# Reading a minibinder interface on a GIY-YIG nuclease family protein

The target is a GIY-YIG nuclease family protein from Cellulomonas rhizosphaerae, possibly one domain of it.

Target sequence: MPLCKYHGVSAWRGMSDELAAASAKPGDWLVTAEQALVMLPALKPMTLRVWTFRGRLTSAEQTPQGRALYWLSDIDALMRGDVPTKTPQTPRPGVVYYARMRDGLIKIGYTADLYTRIRALRIRQDAVLATEPGGRDLEILRHAQFGAIRHGKTEDFDAVDELLGHVAAVRDEYGPPVITPRRAISA

Starting binder, 63 residues: SYKAEIVAEAIDKARTFAQYKPNEKQIEKFLAMMKDMFLSNGFSEAEAQKNADDLRELIKKLQ

Where does the binder sit? Its first two helices lie against the target. In helix 1, Glu9 and Lys13 meet the target loop holding Pro26, Gly27 and Trp29, while Phe17 and Tyr20 reach the loop at Leu40, Pro41 and Ala42. In helix 2, Lys29, Phe30 and Met33 cover the target helix bearing Gln35, Val38 and Met39, and Met34 rests on Trp29.

Every structure and every outcome below is computed; nothing has been measured in an assay. "The parent" means the best design so far.

## 1. M33Y + N41V

Problem: In helix 2 of the starting design, Met33 packs against the target's Gln35, Val38 and Met39, and Asn41 grazes Trp12. Report the expected binding outcome of M33Y + N41V relative to the parent.

Solution: Likely impaired, and by a large margin, so the parent stands. The mutant's pose is too uncertain to read new contacts from. Tyr is bulkier and more polar than Met, which may suit this nonpolar patch poorly, but the two mutations cannot be separated.

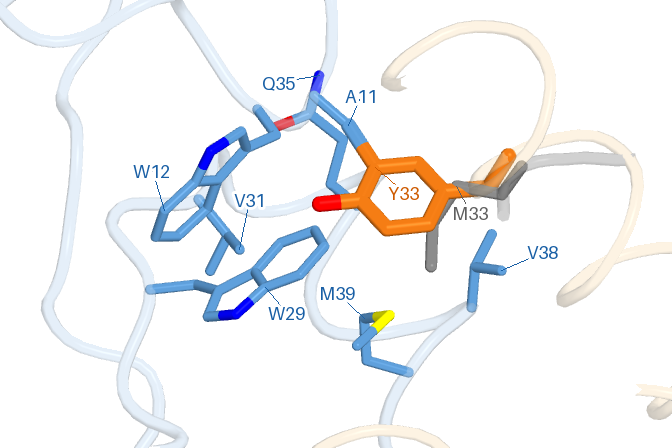
Close-up of M33Y, with the old side chain gray, the new one orange and target residues, including Gln35, Val38 and Met39, blue. In every panel, a dashed line is a polar contact in that particular model; the text follows the consensus of the predictions, so the two can differ.

## 2. F17H + Y20R

Problem: Phe17 packs on the target's Pro41, and Tyr20, one helix 1 turn on, covers Leu40, Pro41 and Ala42. I'm tempted to drop F17H + Y20R from the panel. Would that mean missing a better binder?

Solution: No, drop it; predicted binding declines, and the parent is kept. The binding pose shifts. His17 still packs on Pro41 and hydrogen-bonds to the backbone of Val38 and Met39, while Arg20 forms a salt bridge with Asp76 and touches Pro41 and Met79. The new polar contacts probably do not repay the lost aromatic cover over Leu40 and Ala42.

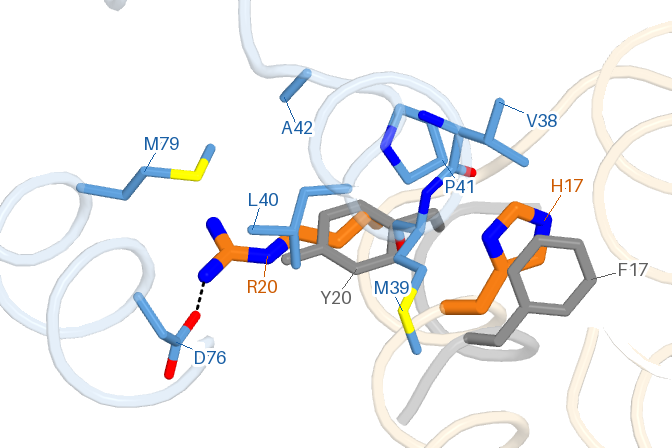
Close-up of F17H and Y20R, with target residues including Val38, Met39, Pro41 and Asp76.

## 3. E5D + D36W

Problem: Glu5, early in helix 1, grazes the target's Ser23, and Asp36 in helix 2 has no steady partner. If the E5D + D36W mutant were made, would it lose grip on the target?

Solution: No, its predicted grip stays about the same, and the parent is unchanged. In a shifted pose, Trp36 packs on Cys4, Lys5, Tyr6 and Val9, while Asp5 has no steady contact. The contacts do not explain why so much new packing brings no gain.

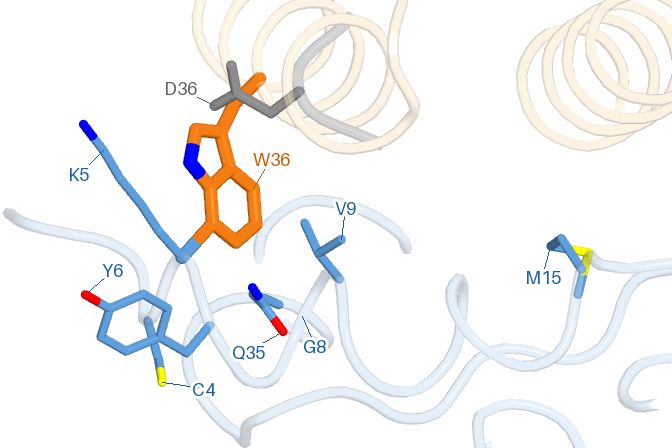
Close-up of D36W, with target residues including Cys4, Lys5, Tyr6 and Val9.

## 4. I6L

Problem: Ile6 sits in helix 1 without a steady target contact. Characterise the effect of I6L on binding to the target.

Solution: Neutral: predicted binding is about the same, and the parent remains. Leu6 also lacks a steady contact, although the pose shifts. Ile and Leu are both nonpolar and equal in size, so a small effect away from the interface is unsurprising.

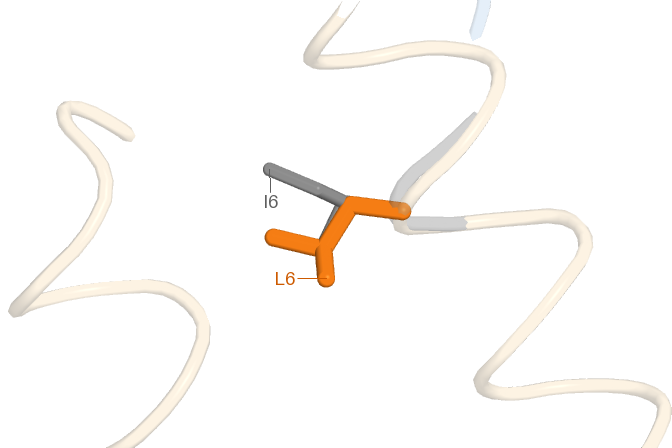
Close-up of I6L, with the old binder laid onto the new pose and no target residue close enough to draw.

## 5. E9M + Q26I

Problem: Glu9 in helix 1 packs on the target's Pro26 and Trp29 and hydrogen-bonds to Trp29. Gln26, at the start of helix 2, grazes Pro41. Report the expected binding outcome of E9M + Q26I relative to the parent.

Solution: Likely much impaired, so neither mutation is carried forward. No trustworthy pose emerges to show what replaces the old contacts. Met cannot supply the charge or the hydrogen bond that Glu9 offers, a plausible part of the loss, though Q26I may share the blame.

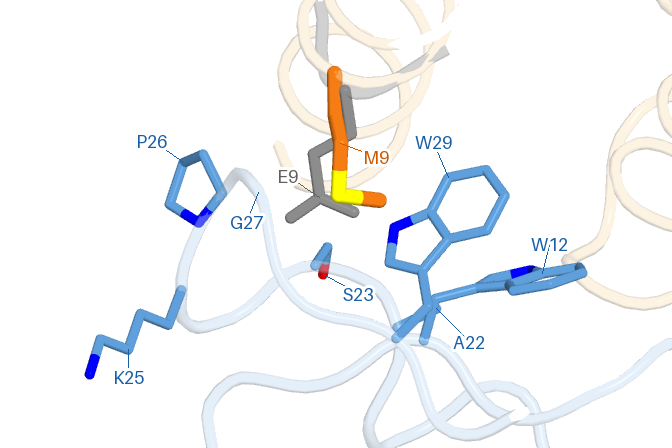
Close-up of E9M, with the variant laid onto the earlier design's pose and target residues including Pro26, Gly27 and Trp29.

## 6. Y2R + N41L

Problem: Tyr2, at the start of helix 1, has no steady target contact, and Asn41, late in helix 2, only grazes Trp12. I'm tempted to drop Y2R + N41L from the panel. Would that mean missing a better binder?

Solution: Yes, keep it; it is predicted to bind better, and both mutations enter the new parent. In a shifted pose, Leu41 packs on the target's Val9, while Arg2 merely brushes Trp12. Nonpolar Leu meeting nonpolar Val is the likelier source of the gain, but this mutant alone cannot prove it.

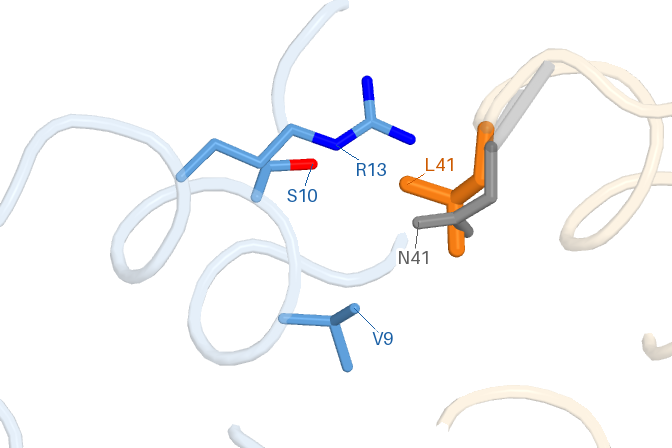
Close-up of N41L, with the old binder laid onto the new pose and the target's Val9, Ser10 and Arg13.

## 7. L41N

Problem: The parent's Leu41 packs on the target's Val9. L41N restores the starting residue there while keeping Arg2. If this mutant were made, would it lose grip on the target?

Solution: Yes, its predicted grip would loosen, so Leu41 stays. The pose shifts, and Asn41 has only a faint contact with Leu3. With Arg2 held constant, the result suggests that Leu41 matters to the previous gain, probably because polar Asn cannot replace its nonpolar packing.

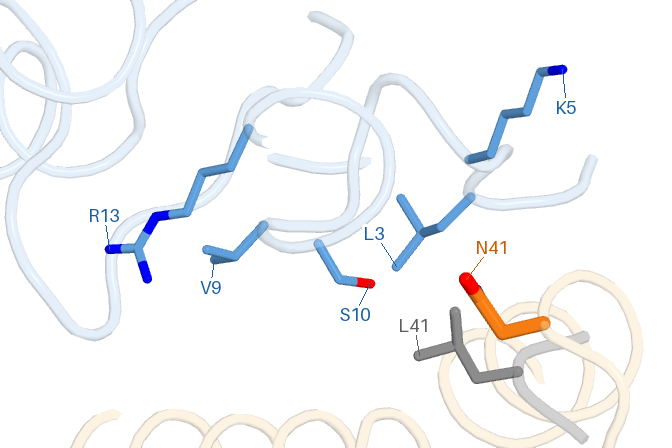
Close-up of L41N, with target residues including Leu3, Val9 and Ser10.

## 8. A10M + L41Q

Problem: Ala10 in helix 1 lightly touches the target's Trp29, and Leu41 packs on Val9. Characterise the effect of A10M + L41Q on binding to the target.

Solution: Unfavourable: predicted binding suffers badly, and the parent holds. Met10 does pack on Trp29, but the pose shifts and Gln41 only skims Ser10. Losing nonpolar packing at position 41 is again a likely contributor; what A10M does by itself remains open.

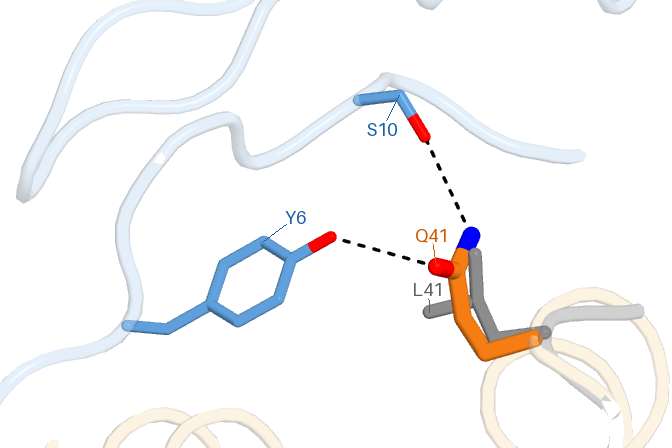
Close-up of L41Q, with the old binder laid onto the new pose and the target's Tyr6 and Ser10.

## 9. Q26N

Problem: Gln26, at the start of helix 2, makes slight contact with the target's Pro41. Report the expected binding outcome of Q26N relative to the parent.

Solution: Likely impaired, so Gln26 is retained. Asn26 actually packs on Pro41, yet the pose shifts and contacts disappear elsewhere: Glu9 with Trp29, Lys13 with Leu72, and Tyr20 with Ala42. The shorter Asn side chain may favor a placement that costs more than it gains.

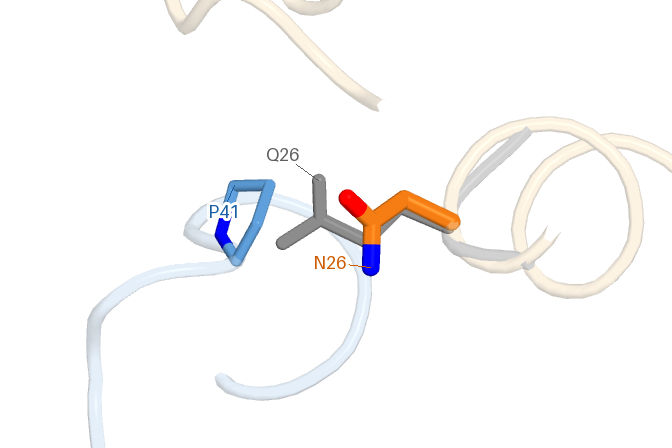
Close-up of Q26N, with the old binder laid onto the new pose and the target's Pro41.

## 10. F17L + L41I

Problem: In the parent, Phe17 packs on the target's Met39 and Pro41, while Leu41 packs on Val9. I'm tempted to drop F17L + L41I from the panel. Would that mean missing a better binder?

Solution: No, drop it; predicted binding declines sharply, and the parent survives. The model gives no reliable pose, so the new contacts are unknown. Leu lacks the aromatic ring of Phe, which may matter against Met39 and Pro41, but L41I could also contribute.

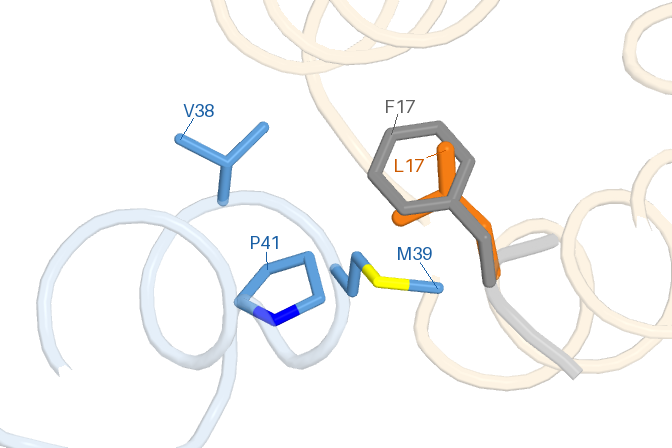
Close-up of F17L from the double mutant, with the variant laid onto the earlier design's pose and the target's Val38, Met39 and Pro41.

## 11. F17L

Problem: Here F17L is made alone, leaving Leu41 in place. Phe17 again starts out packed on the target's Met39 and Pro41. If this mutant were made, would it lose grip on the target?

Solution: Yes, its predicted grip would loosen greatly, so Phe17 stays. Once more the pose is unreliable. F17L is therefore enough for a large predicted loss without any change at position 41, and the missing aromatic ring is the simplest explanation.

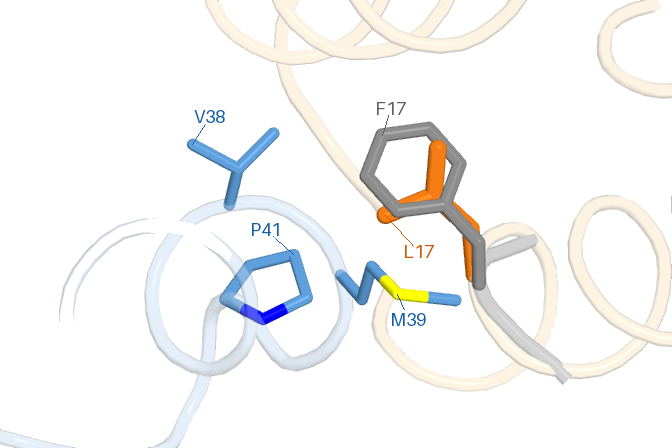
Close-up of F17L as a single mutation, with the variant laid onto the earlier design's pose and the target's Val38, Met39 and Pro41.

## 12. F30Y + M34G

Problem: Two helix 2 residues change: Phe30, which packs on the target's Met39, and Met34, which packs on Trp29. Characterise the effect of F30Y + M34G on binding to the target.

Solution: Unfavourable: predicted binding suffers heavily, and the parent carries on. The new contacts cannot be read with confidence. Gly has no side chain with which to cover Trp29, so M34G is a reasonable suspect, but the added hydroxyl of Tyr30 is not cleared.

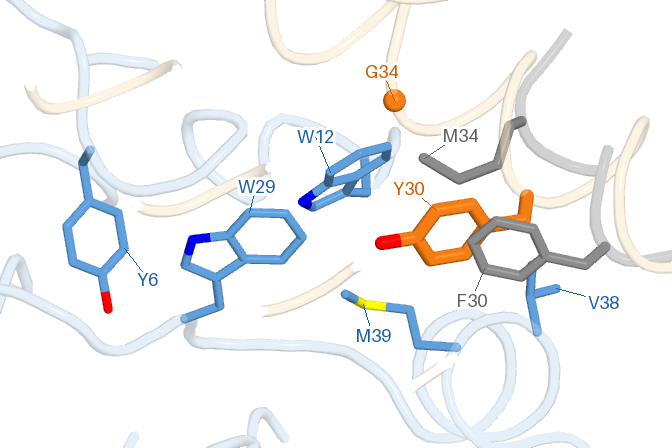
Close-up of F30Y and M34G, with target residues including Trp29, Val38 and Met39.

## 13. T16L

Problem: Thr16, in helix 1 beside Phe17, just reaches the target's Leu40. Report the expected binding outcome of T16L relative to the parent.

Solution: Likely improved, and T16L joins Y2R and N41L in the new parent. Leu16 packs on Leu40 and Leu72, a nonpolar match that plausibly helps. The pose also shifts: Gln19 gains a hydrogen bond to Arg80, Tyr20 gains one to Asp76, and Pro22 packs on Pro41.

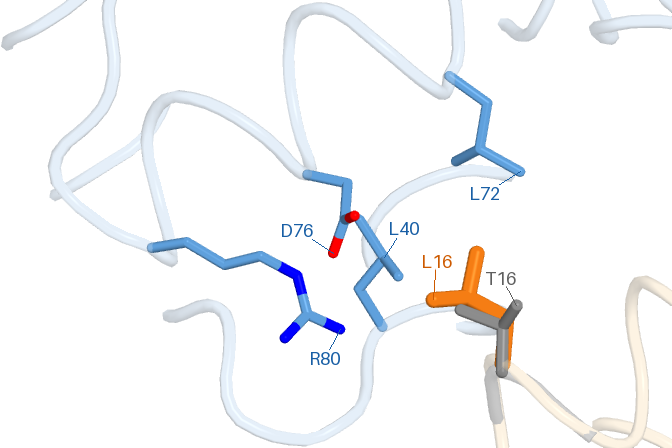
Close-up of T16L, with the old binder laid onto the new pose and the target's Leu40, Leu72, Asp76 and Arg80.

## 14. Q26H + L41V

Problem: In the new parent, Gln26 packs on the target's Pro41 and hydrogen-bonds to its backbone, while Leu41 packs on Tyr6. I'm tempted to drop Q26H + L41V from the panel. Would that mean missing a better binder?

Solution: No, drop it; predicted binding declines markedly, and the parent stays. In the shifted pose, His26 keeps the packing but not the hydrogen bond, Val41 only brushes Ala11, and Lys29 leaves Val38. Val is smaller than Leu, which may weaken its reach, but the two mutations' shares are unknown.

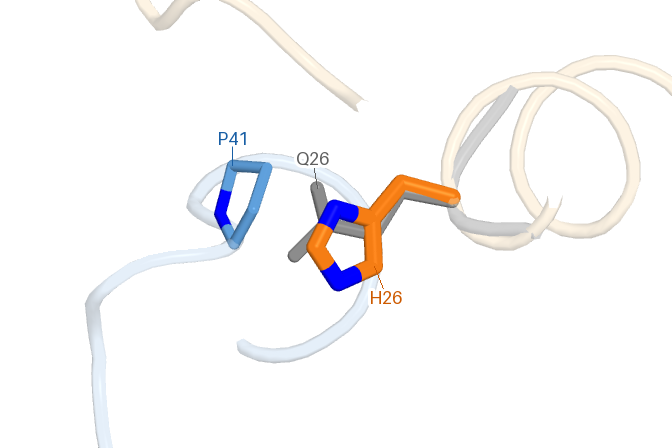
Close-up of Q26H, with the old binder laid onto the new pose and the target's Pro41.

## 15. Q19W + M37F

Problem: Gln19 in helix 1 hydrogen-bonds to the target's Arg80, and Met37 in helix 2 packs on Trp29. If the Q19W + M37F mutant were made, would it lose grip on the target?

Solution: Yes, its predicted grip would loosen, so neither mutation is adopted. The pose shifts; Trp19 packs on Arg80 without the hydrogen bond, and Phe37 still packs on Trp29. The lost hydrogen bond is one possible reason, though M37F could matter too.

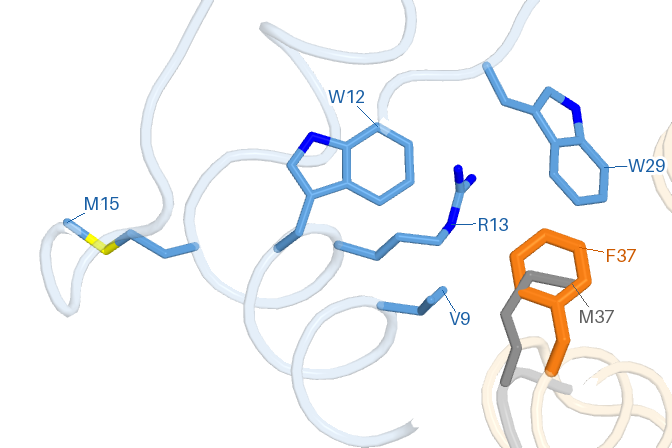
Close-up of M37F, with target residues including Trp12, Met15 and Trp29.

## The final design

The best design overall carries Y2R, N41L and T16L, and is predicted to bind far better than the start.

Final binder: SRKAEIVAEAIDKARLFAQYKPNEKQIEKFLAMMKDMFLSLGFSEAEAQKNADDLRELIKKLQ

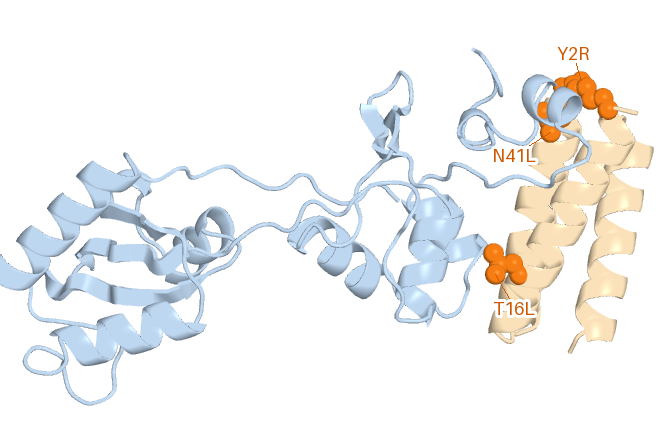
The whole final complex, with the target pale blue, the binder pale orange and the side chains that differ from the start shown as orange spheres.

## What this target wants from a binder

What do the predictions favor? Above all, an aromatic, nonpolar residue at position 17, against the target's Met39 and Pro41: Leu alone is predicted to be very costly, and His fared worse alongside Y20R. Tyr20 suits the neighboring loop and can also hydrogen-bond to Asp76.

Position 16 favors nonpolar Leu, facing Leu40 and Leu72. Position 41 favors Leu over Asn; Gln, Val and Ile appeared only in losing pairs, so their own effects are unsettled. At position 26, Gln is preferred to the shorter Asn, while Ile and His remain confounded.

Glu9 and Lys13 offer polar contacts to the Gly27 and Trp29 loop, and Met33 and Met34 give nonpolar cover to the helix at Val38 and to Trp29. These look worth keeping, though Lys13 was never varied and the others changed only in pairs.

What should be avoided? Trimming the aromatic at 17, placing Asn at 41, and assuming that any added contact helps: several mutants gained one and were still predicted to bind no better, or worse.